Nanobody variants against the PRC barrel domain of RimM

The target was the PRC barrel domain of ribosome maturation factor RimM from Heliobacterium modesticaldum.

Target sequence: PDSYYHFQLEGLSVFTEAGERLGQIEEILETGSNDVYVVRQASPPGEVLIPALKSVVLKVDLAAGTMTVRLPDGL

Starting nanobody, numbered sequentially along the chain: QLQLVESGGGLVQAGGSMRLSCAASGTISDMVVGWHRQAPGKQRELVAKILGEHIYYDDSVKGRFTISRDNTKNTVYLQMNSLKVEDTAVYYCAALLVFSRGKYYWGQGTQVTVSS

Folding the sequences together gives this model.
């Protein structure tokens, strides 16, 4: 249920559980273990790397074009 | 505070080779580490980056440059072969931590000059 092709994930808007928008997935890094999503936004300028772990990626809604993630406390 | 120190730059003839090193003051295994370059009058551009087995090269350097990492030494290397005059630039090492919000750590840069 958690397997997606990269083209399905590129461009998704990424939100925290609290509803904060982190940006869009612009790049996916295949590291040999878990993938890492490069999430970028222009305003305010920002970039965050999200590891593709079940504890981190809580929901992918392709119809809505969104991904919901859990960030570690203090981030 | 993570610190990055580049070394290995200098003057080289076109067609020659040079190896740059980026030594980190701490563990970089969980970081995207990249080499960027800035030629005079140009914007800084990404040349190559590495995280785990993921490796990226800009099209202008594919087949000529090789990025690698030694996690026991917290060092990332850029082997540059078949150097061209257009590779002349200051080369910077940069690192970005997973989960961090866009905060790059940058080295001071090392000059690479390729003469014809």
């Amino acid at each position: 249920p958690d397997s997606y092709y990269h083209f399905q994930l590129e461009g998704l808007s990424v939100f925290t559980e609290a509803g904060e928008r982190l940006g869009q997935i612009e790049e996916i890094l295949e590291t040999g273990s878990n993938d890492v999503y490069v999430v970028r936004q222009a305003s305010p300028p920002g970039e965050v790397l999200i590891p593709a772990l079940k504890s981190v990626v809580l929901k992918v809604d392709l119809a809505a074009g969104t991904m919901t993630v859990r960030l570690p406390d203090g981030l | 505070q993570l610190q990055l120190v580049e070394s290995g730059g200098g003057l080289v003839q076109a067609g020659g080779s040079m190896r740059l090193s980026c030594a980190a003051s701490g563990t970089i295994s969980d970081m995207v580490v990249g080499w960027h370059r800035q030629a005079p009058g140009k914007q800084r551009e990404l040349v190559a980056k590495i995280l785990g087995e993921h490796i990226y090269y800009d099209d202008s350097v594919k087949g000529r440059f090789t990025i690698s990492r030694d996690n026991t030494k917290n060092t990332v290397y850029l082997q540059m072969n078949s150097l061209k005059v257009e590779d002349t630039a200051v080369y910077y090492c940069a690192a970005l931590l997973v989960f961090s919000r866009g905060k790059y750590y940058w080295g001071q840069g090392t000059q690479v000059t390729v003469s014809s």

All structures and binding outcomes here were computed predictions, with nothing measured in the lab.

Round 1. Swapping the binder's Tyr56 to Arg, in CDR2, scored below the starting design. The tyrosine had no consistent contact with the target, and the arginine variant could not be placed reliably, so the contacts offered no explanation for the drop. The starting design stayed in place.

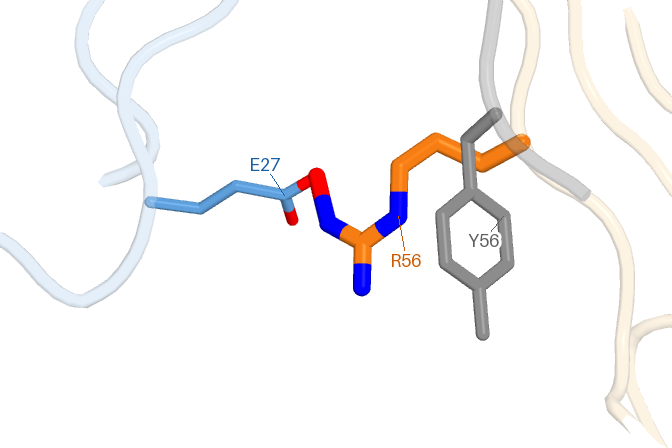
Tyr56 to Arg, with the binder's old side chain in gray, its new one in orange and target Glu27 in blue. Only one of the repeated predictions is pictured each time, with dashes for its possible hydrogen bonds; the text follows the consensus of the predictions, so the two can differ.

Round 2. Val98 to Phe, in the binder's CDR3, was superior to the starting design by the score. Valine had rested against target Leu49 and Pro51; phenylalanine kept both and also reached target Val36. The larger side chain probably covered more of this hydrophobic patch on the target's strands. Phe98 was carried forward.

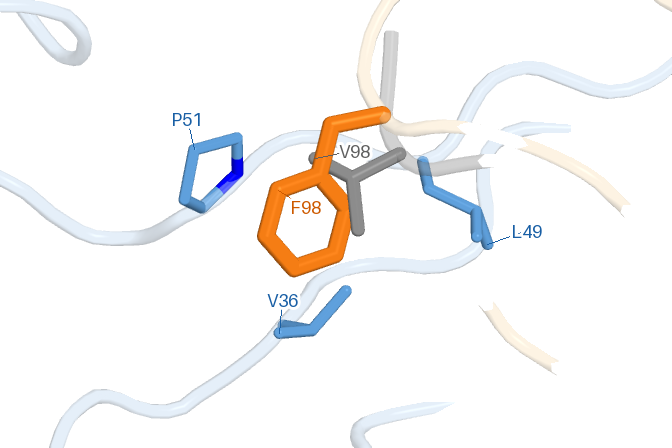
Val98 to Phe, shown with target Val36, Leu49 and Pro51.

Round 3. Leu96 to Phe, also in CDR3, scored far below the best design so far. Leucine had sat against target Glu47 and Leu49, whereas the variant gave no trustworthy binding geometry. A rigid ring may have been too bulky for that space, although that remained a guess without a dependable structure. Leu96 was kept.

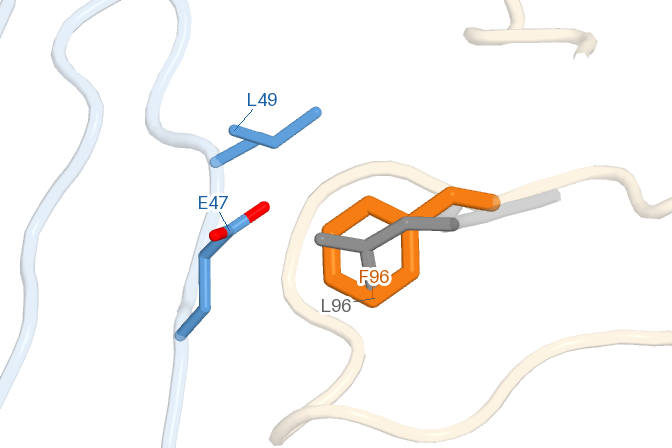
Leu96 to Phe, shown with target Glu47 and Leu49.

Round 4. In CDR1, Val32 to Met was computed to be highly favorable relative to the best design so far. Both side chains lay against target Leu49, so no new partner accounted for the large gain. One possibility was that the longer, flexible methionine fitted against that leucine more snugly than short, branched valine. Met32 joined Phe98 in the design.

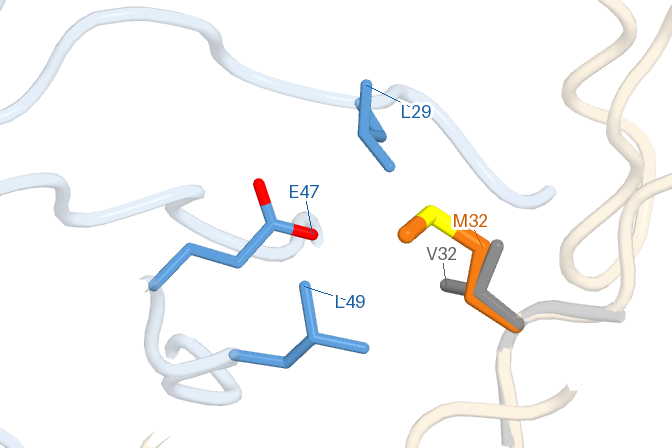
Val32 to Met, with target Leu29, Glu47 and Leu49 drawn.

Round 5. His54 to Ala, in CDR2, scored about level with the best design so far. Histidine had leaned on target Leu29, and alanine touched both Leu29 and the target's loop residue Thr31. The imidazole ring therefore seemed dispensable, but removing it brought no clear benefit in this round, and the swap was not adopted.

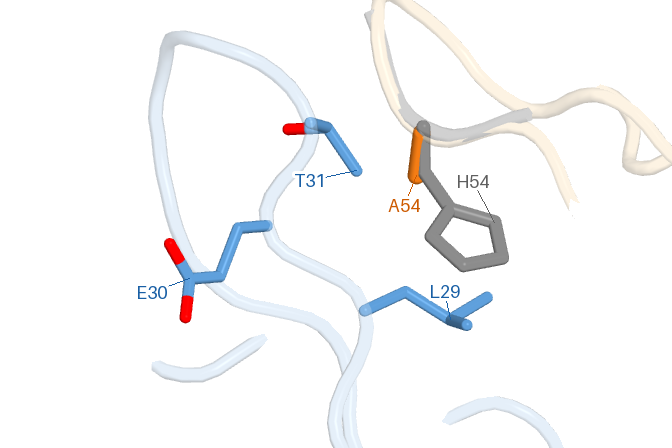
His54 to Ala, shown with target Leu29, Glu30 and Thr31.

Round 6. Met32 to Phe, in CDR1, was far inferior by the score to the best design so far. The ring retained methionine's contact with target Leu49 and added target Leu29, so the contacts alone did not explain the loss. Taken with the valine result, this suggested that shape and flexibility mattered more here than hydrophobic bulk. Met32 stayed.

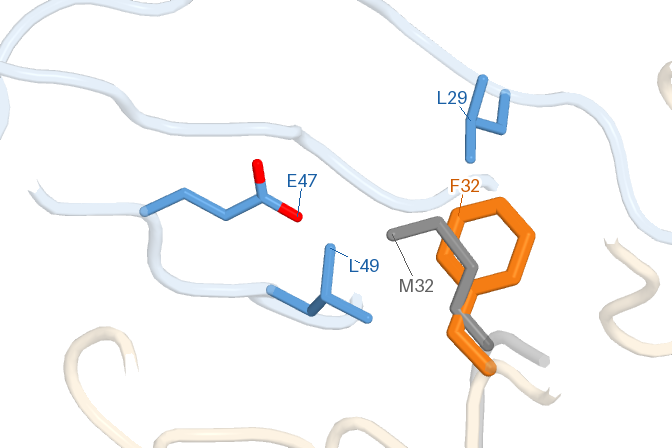
Met32 to Phe, with target Leu29, Glu47 and Leu49 drawn.

Round 7. Tyr56 to Arg, now in a binder carrying Met32 and Phe98, scored about the same as the best design so far. Where tyrosine had lacked a stable partner, arginine formed a salt bridge with target Glu27. A close approach between two positive residues, binder Lys49 and target Arg40, also disappeared. Both changes looked electrostatically helpful, yet they yielded no clear gain, and Tyr56 was left in place.

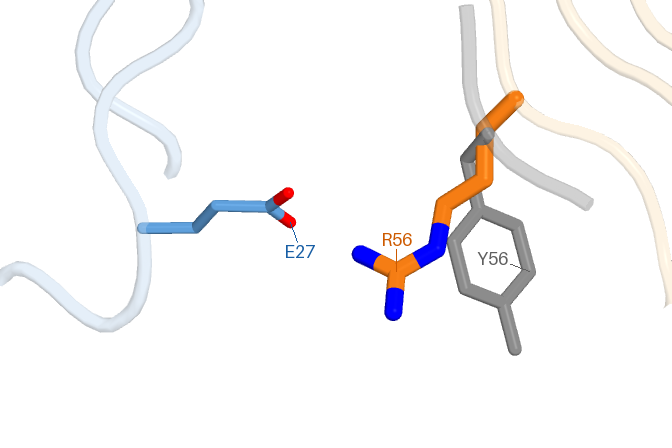
Tyr56 to Arg, shown with target Glu27.

Round 8. His54 to Leu in CDR2 and Leu97 to Phe in CDR3 together scored far below the best design so far. Leu54 kept the contact with target Leu29 and also lay against target Glu30, while binder position 97 only grazed target Leu49 with either side chain. Binder Lys49 was again clear of target Arg40. Nothing in these contacts explained so large a drop, and neither swap could be blamed individually. Both were discarded.

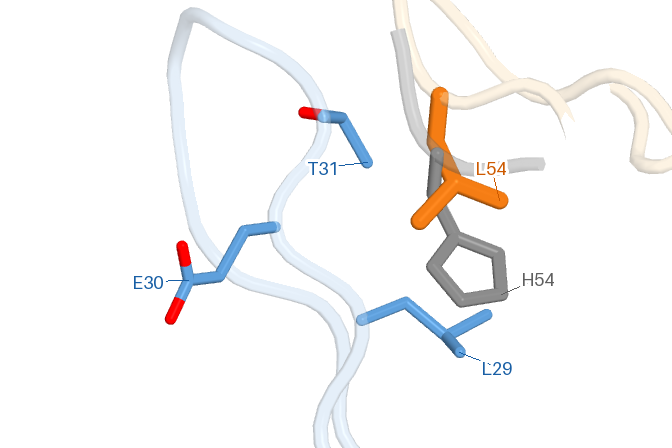
His54 to Leu, shown with target Leu29, Glu30 and Thr31.

Round 9. Arg101 to Leu, in CDR3, was computed to be unfavorable against the best design so far. Arginine had made a salt bridge with target Glu20, hydrogen bonded to the backbone of target Leu75 and rested on target Val48. Leucine preserved only the Val48 contact. It could apparently stand in for arginine's aliphatic stem but not its charged tip, and Arg101 was retained.

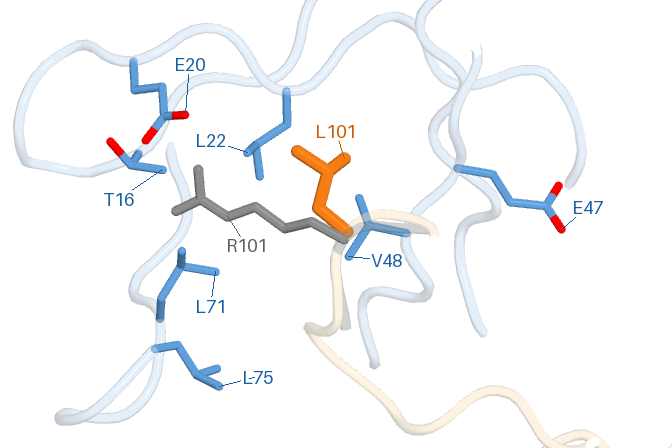
Arg101 to Leu, with target residues including Glu20, Leu22, Val48 and Leu75.

Round 10. With Phe99 to Ile, in CDR3, the binder scored far below the best design so far. Phenylalanine had nestled among target Ile50, Pro51, Val56, Leu71, Pro72 and Leu75, while its backbone hydrogen bonded to that of target Leu49. The isoleucine variant's position on the target was uncertain. A smaller, branched side chain plausibly could not fill this broad hydrophobic site. Phe99 stayed.

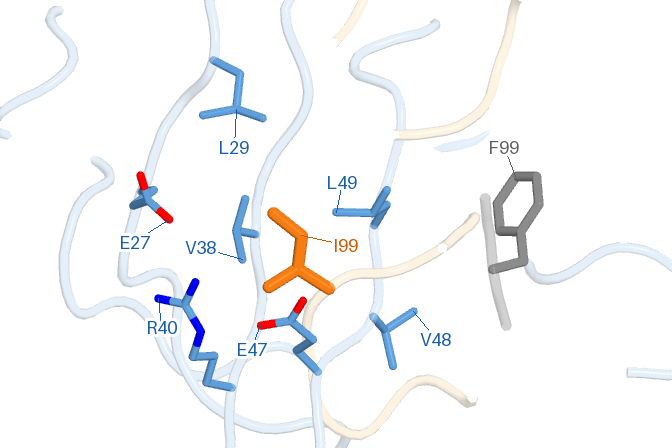
The Phe99 to Ile variant laid onto the earlier design's pose, with target residues including Glu47, Val48 and Leu49.

Round 11. Tyr104 to Ser, in CDR3, was inferior by the score to the best design so far. Tyrosine had both lain against target Glu47 and hydrogen bonded to it, whereas serine hardly reached it. Binder Arg101 picked up contacts with target Leu22 and Leu71, but these evidently did not compensate. A hydroxyl seemed insufficient without the ring's reach and surface, and Tyr104 was kept.

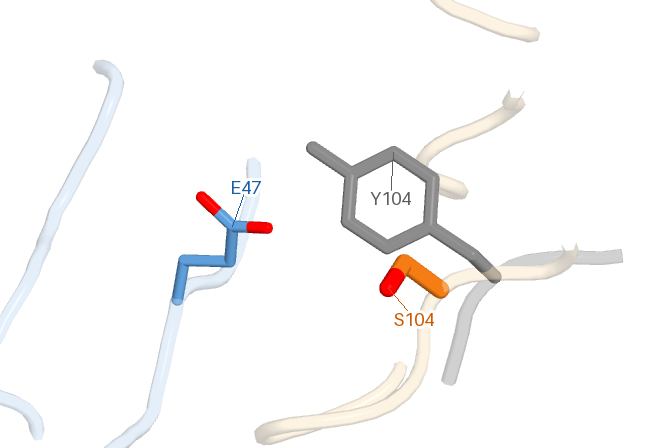
Tyr104 to Ser, shown with target Glu47.

Round 12. His54 to Ala and Tyr56 to Arg, combined in CDR2, scored above the best design so far. Ala54 added target Thr31 to the existing Leu29 contact. Arg56, replacing a tyrosine with no lasting contact, formed a salt bridge with target Glu27, lay along Glu27 and Leu29, and hydrogen bonded to the backbone of target Ile28. Binder Lys49 no longer sat close to target Arg40. Each swap alone had been neutral on this same background, so the gain belonged to the pair; perhaps the small alanine let arginine settle against the strand. Both were carried forward.

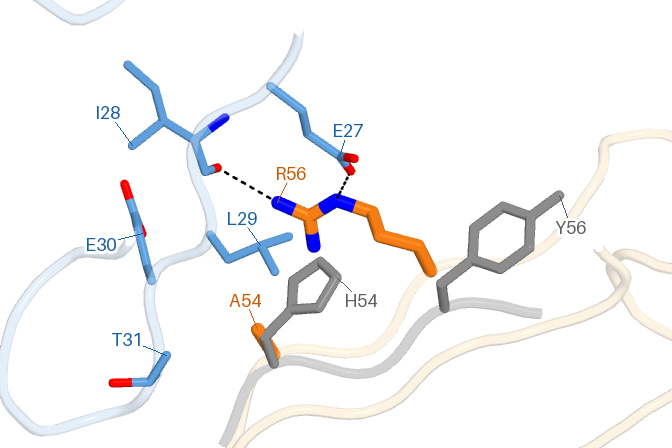
His54 to Ala and Tyr56 to Arg, shown with target Glu27 through Thr31.

Round 13. Glu53 to Gly, in CDR2, was roughly tied with the best design so far. Glycine gave up the glutamate's packing against target Thr31 and Gly32 but preserved the hydrogen bond between its own backbone and that of Thr31. This position appeared to work mainly through its main chain. With no gain from the swap, Glu53 remained.

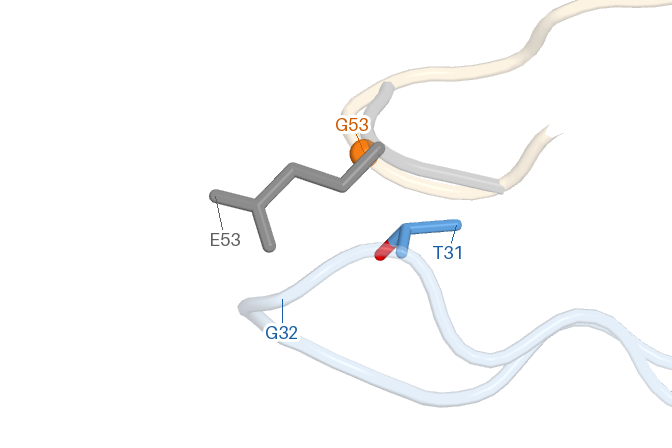
Glu53 to Gly, with target Thr31 and Gly32 drawn.

Round 14. Arg56 to Ser, in CDR2, was computed to be unfavorable compared with the best design so far. Serine only brushed target Glu27, losing the salt bridge, the packing along target Glu27 and Leu29, and the hydrogen bond to target Ile28. Binder Lys49 also came near target Arg40 again. This supported the idea that arginine's length and charge were useful alongside Ala54, and Arg56 was kept.

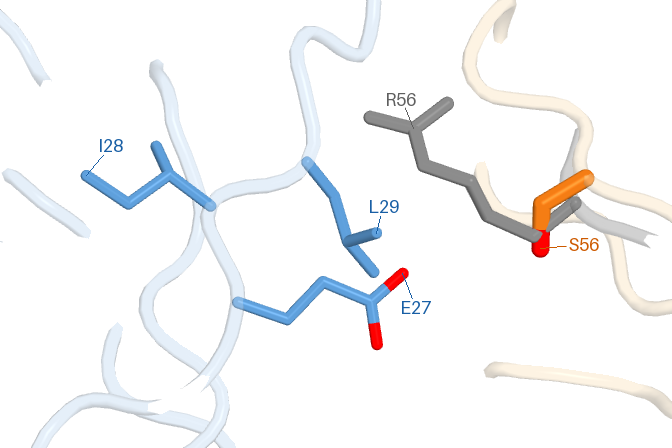
Arg56 to Ser, shown with target Glu27, Ile28 and Leu29.

Round 15. Phe99 to Tyr, in CDR3, scored on a par with the best design so far. Tyrosine held the backbone hydrogen bond to target Leu49 and the contacts with target Ile50, Pro51, Leu71, Pro72 and Leu75, losing only Val56. The site seemed to tolerate an added hydroxyl when the aromatic ring was preserved. Phe99 was left as it was.

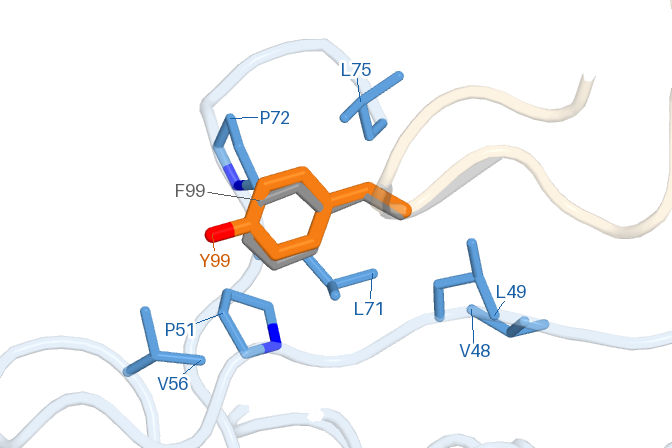
Phe99 to Tyr, with target residues including Pro51, Val56, Leu71, Pro72 and Leu75.

Round 16. Phe99 to Met was computed to be strongly unfavorable against the best design so far. Methionine kept the backbone bond to target Leu49 and still met target Pro51, Val56, Leu71 and Pro72, but lost Ile50 and Leu75. Elsewhere, binder Ala54, Arg56 and Phe98 lost their packing against target Thr31, Glu27 and Pro51, respectively. Binder Lys49 approached target Arg40, and binder Arg101 gained a contact with target Leu75. The ring may thus have helped seat the whole binder, and it was retained.

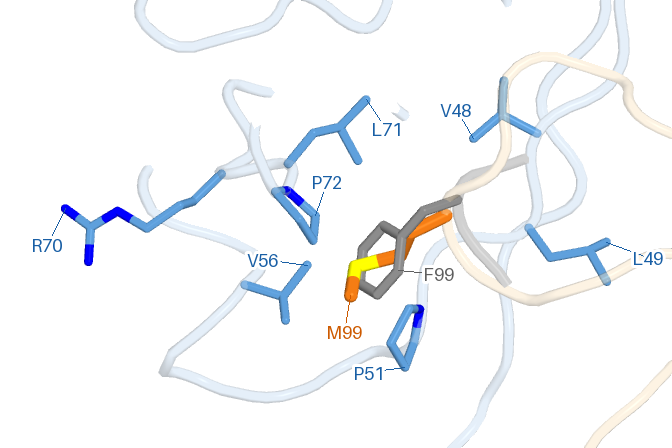
Phe99 to Met, with target residues including Leu49, Pro51, Val56, Leu71 and Pro72.

Round 17. Phe98 to Leu and Arg101 to Asn, both in CDR3, together scored below the best design so far. Leu98 touched target Val36, Leu49 and Pro51, as phenylalanine had. Asn101 lost arginine's salt bridge with target Glu20 and its packing against target Leu22 and Val48, merely skimming Glu47 and Val48. Binder Ala54 also lost target Thr31. The losses at position 101 were a plausible cause, given round 9, but the effects of the two swaps could not be separated. Neither was kept.

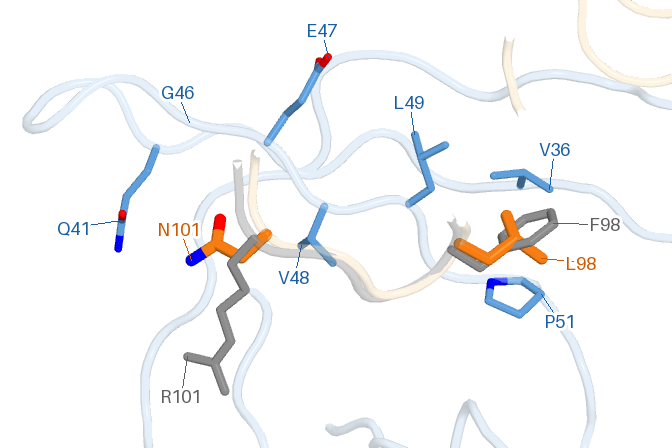
Phe98 to Leu and Arg101 to Asn, with target residues including Val36, Glu47, Val48, Leu49 and Pro51.

The best design overall was the one from round 12, carrying Val32 to Met, His54 to Ala, Tyr56 to Arg and Val98 to Phe. It scored far above the start, and its interface was predicted with confidence.

Final sequence: QLQLVESGGGLVQAGGSMRLSCAASGTISDMMVGWHRQAPGKQRELVAKILGEAIRYDDSVKGRFTISRDNTKNTVYLQMNSLKVEDTAVYYCAALLFFSRGKYYWGQGTQVTVSS

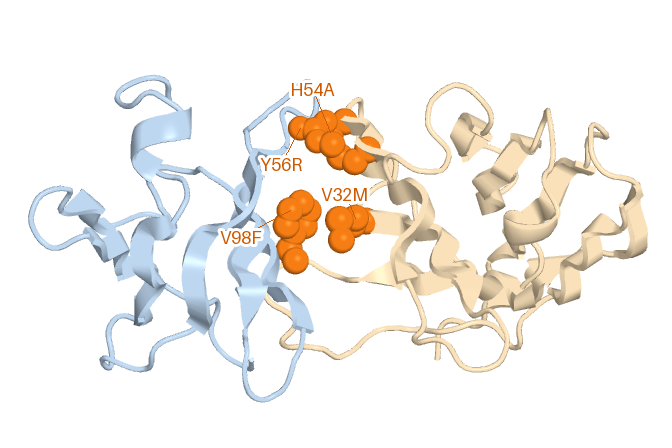
The whole final complex, with the target in pale blue, the binder in pale orange and the side chains that differ from the start as orange spheres.

For this target, the predictions favored a closely fitted hydrophobic center. Binder position 99 needed an aromatic ring, Phe or Tyr, in the site lined by target Ile50, Pro51, Leu71, Pro72 and Leu75, with its backbone paired to target Leu49. Around that leucine, the preferred binder residues were Phe over Val at 98, flexible Met at 32 and Leu at 96.

Around this center, the predictions favored long side chains that reached the target's glutamates: binder Arg101 to Glu20, Tyr104 to Glu47, and Arg56 to Glu27, the last paying off only together with the small Ala54. Binder Lys49 also bridged to target Glu27, and binder Leu51 covered target Leu29, Thr31 and Val36, though neither was varied. Binder position 53 made a backbone hydrogen bond and tolerated losing its side chain.

The swaps to avoid, by the same predictions, were Phe at binder positions 32 or 96, Ile or Met at 99, Ser at 56 or 104, and Leu at 101, along with the pairings of Leu54 with Phe97 and Leu98 with Asn101.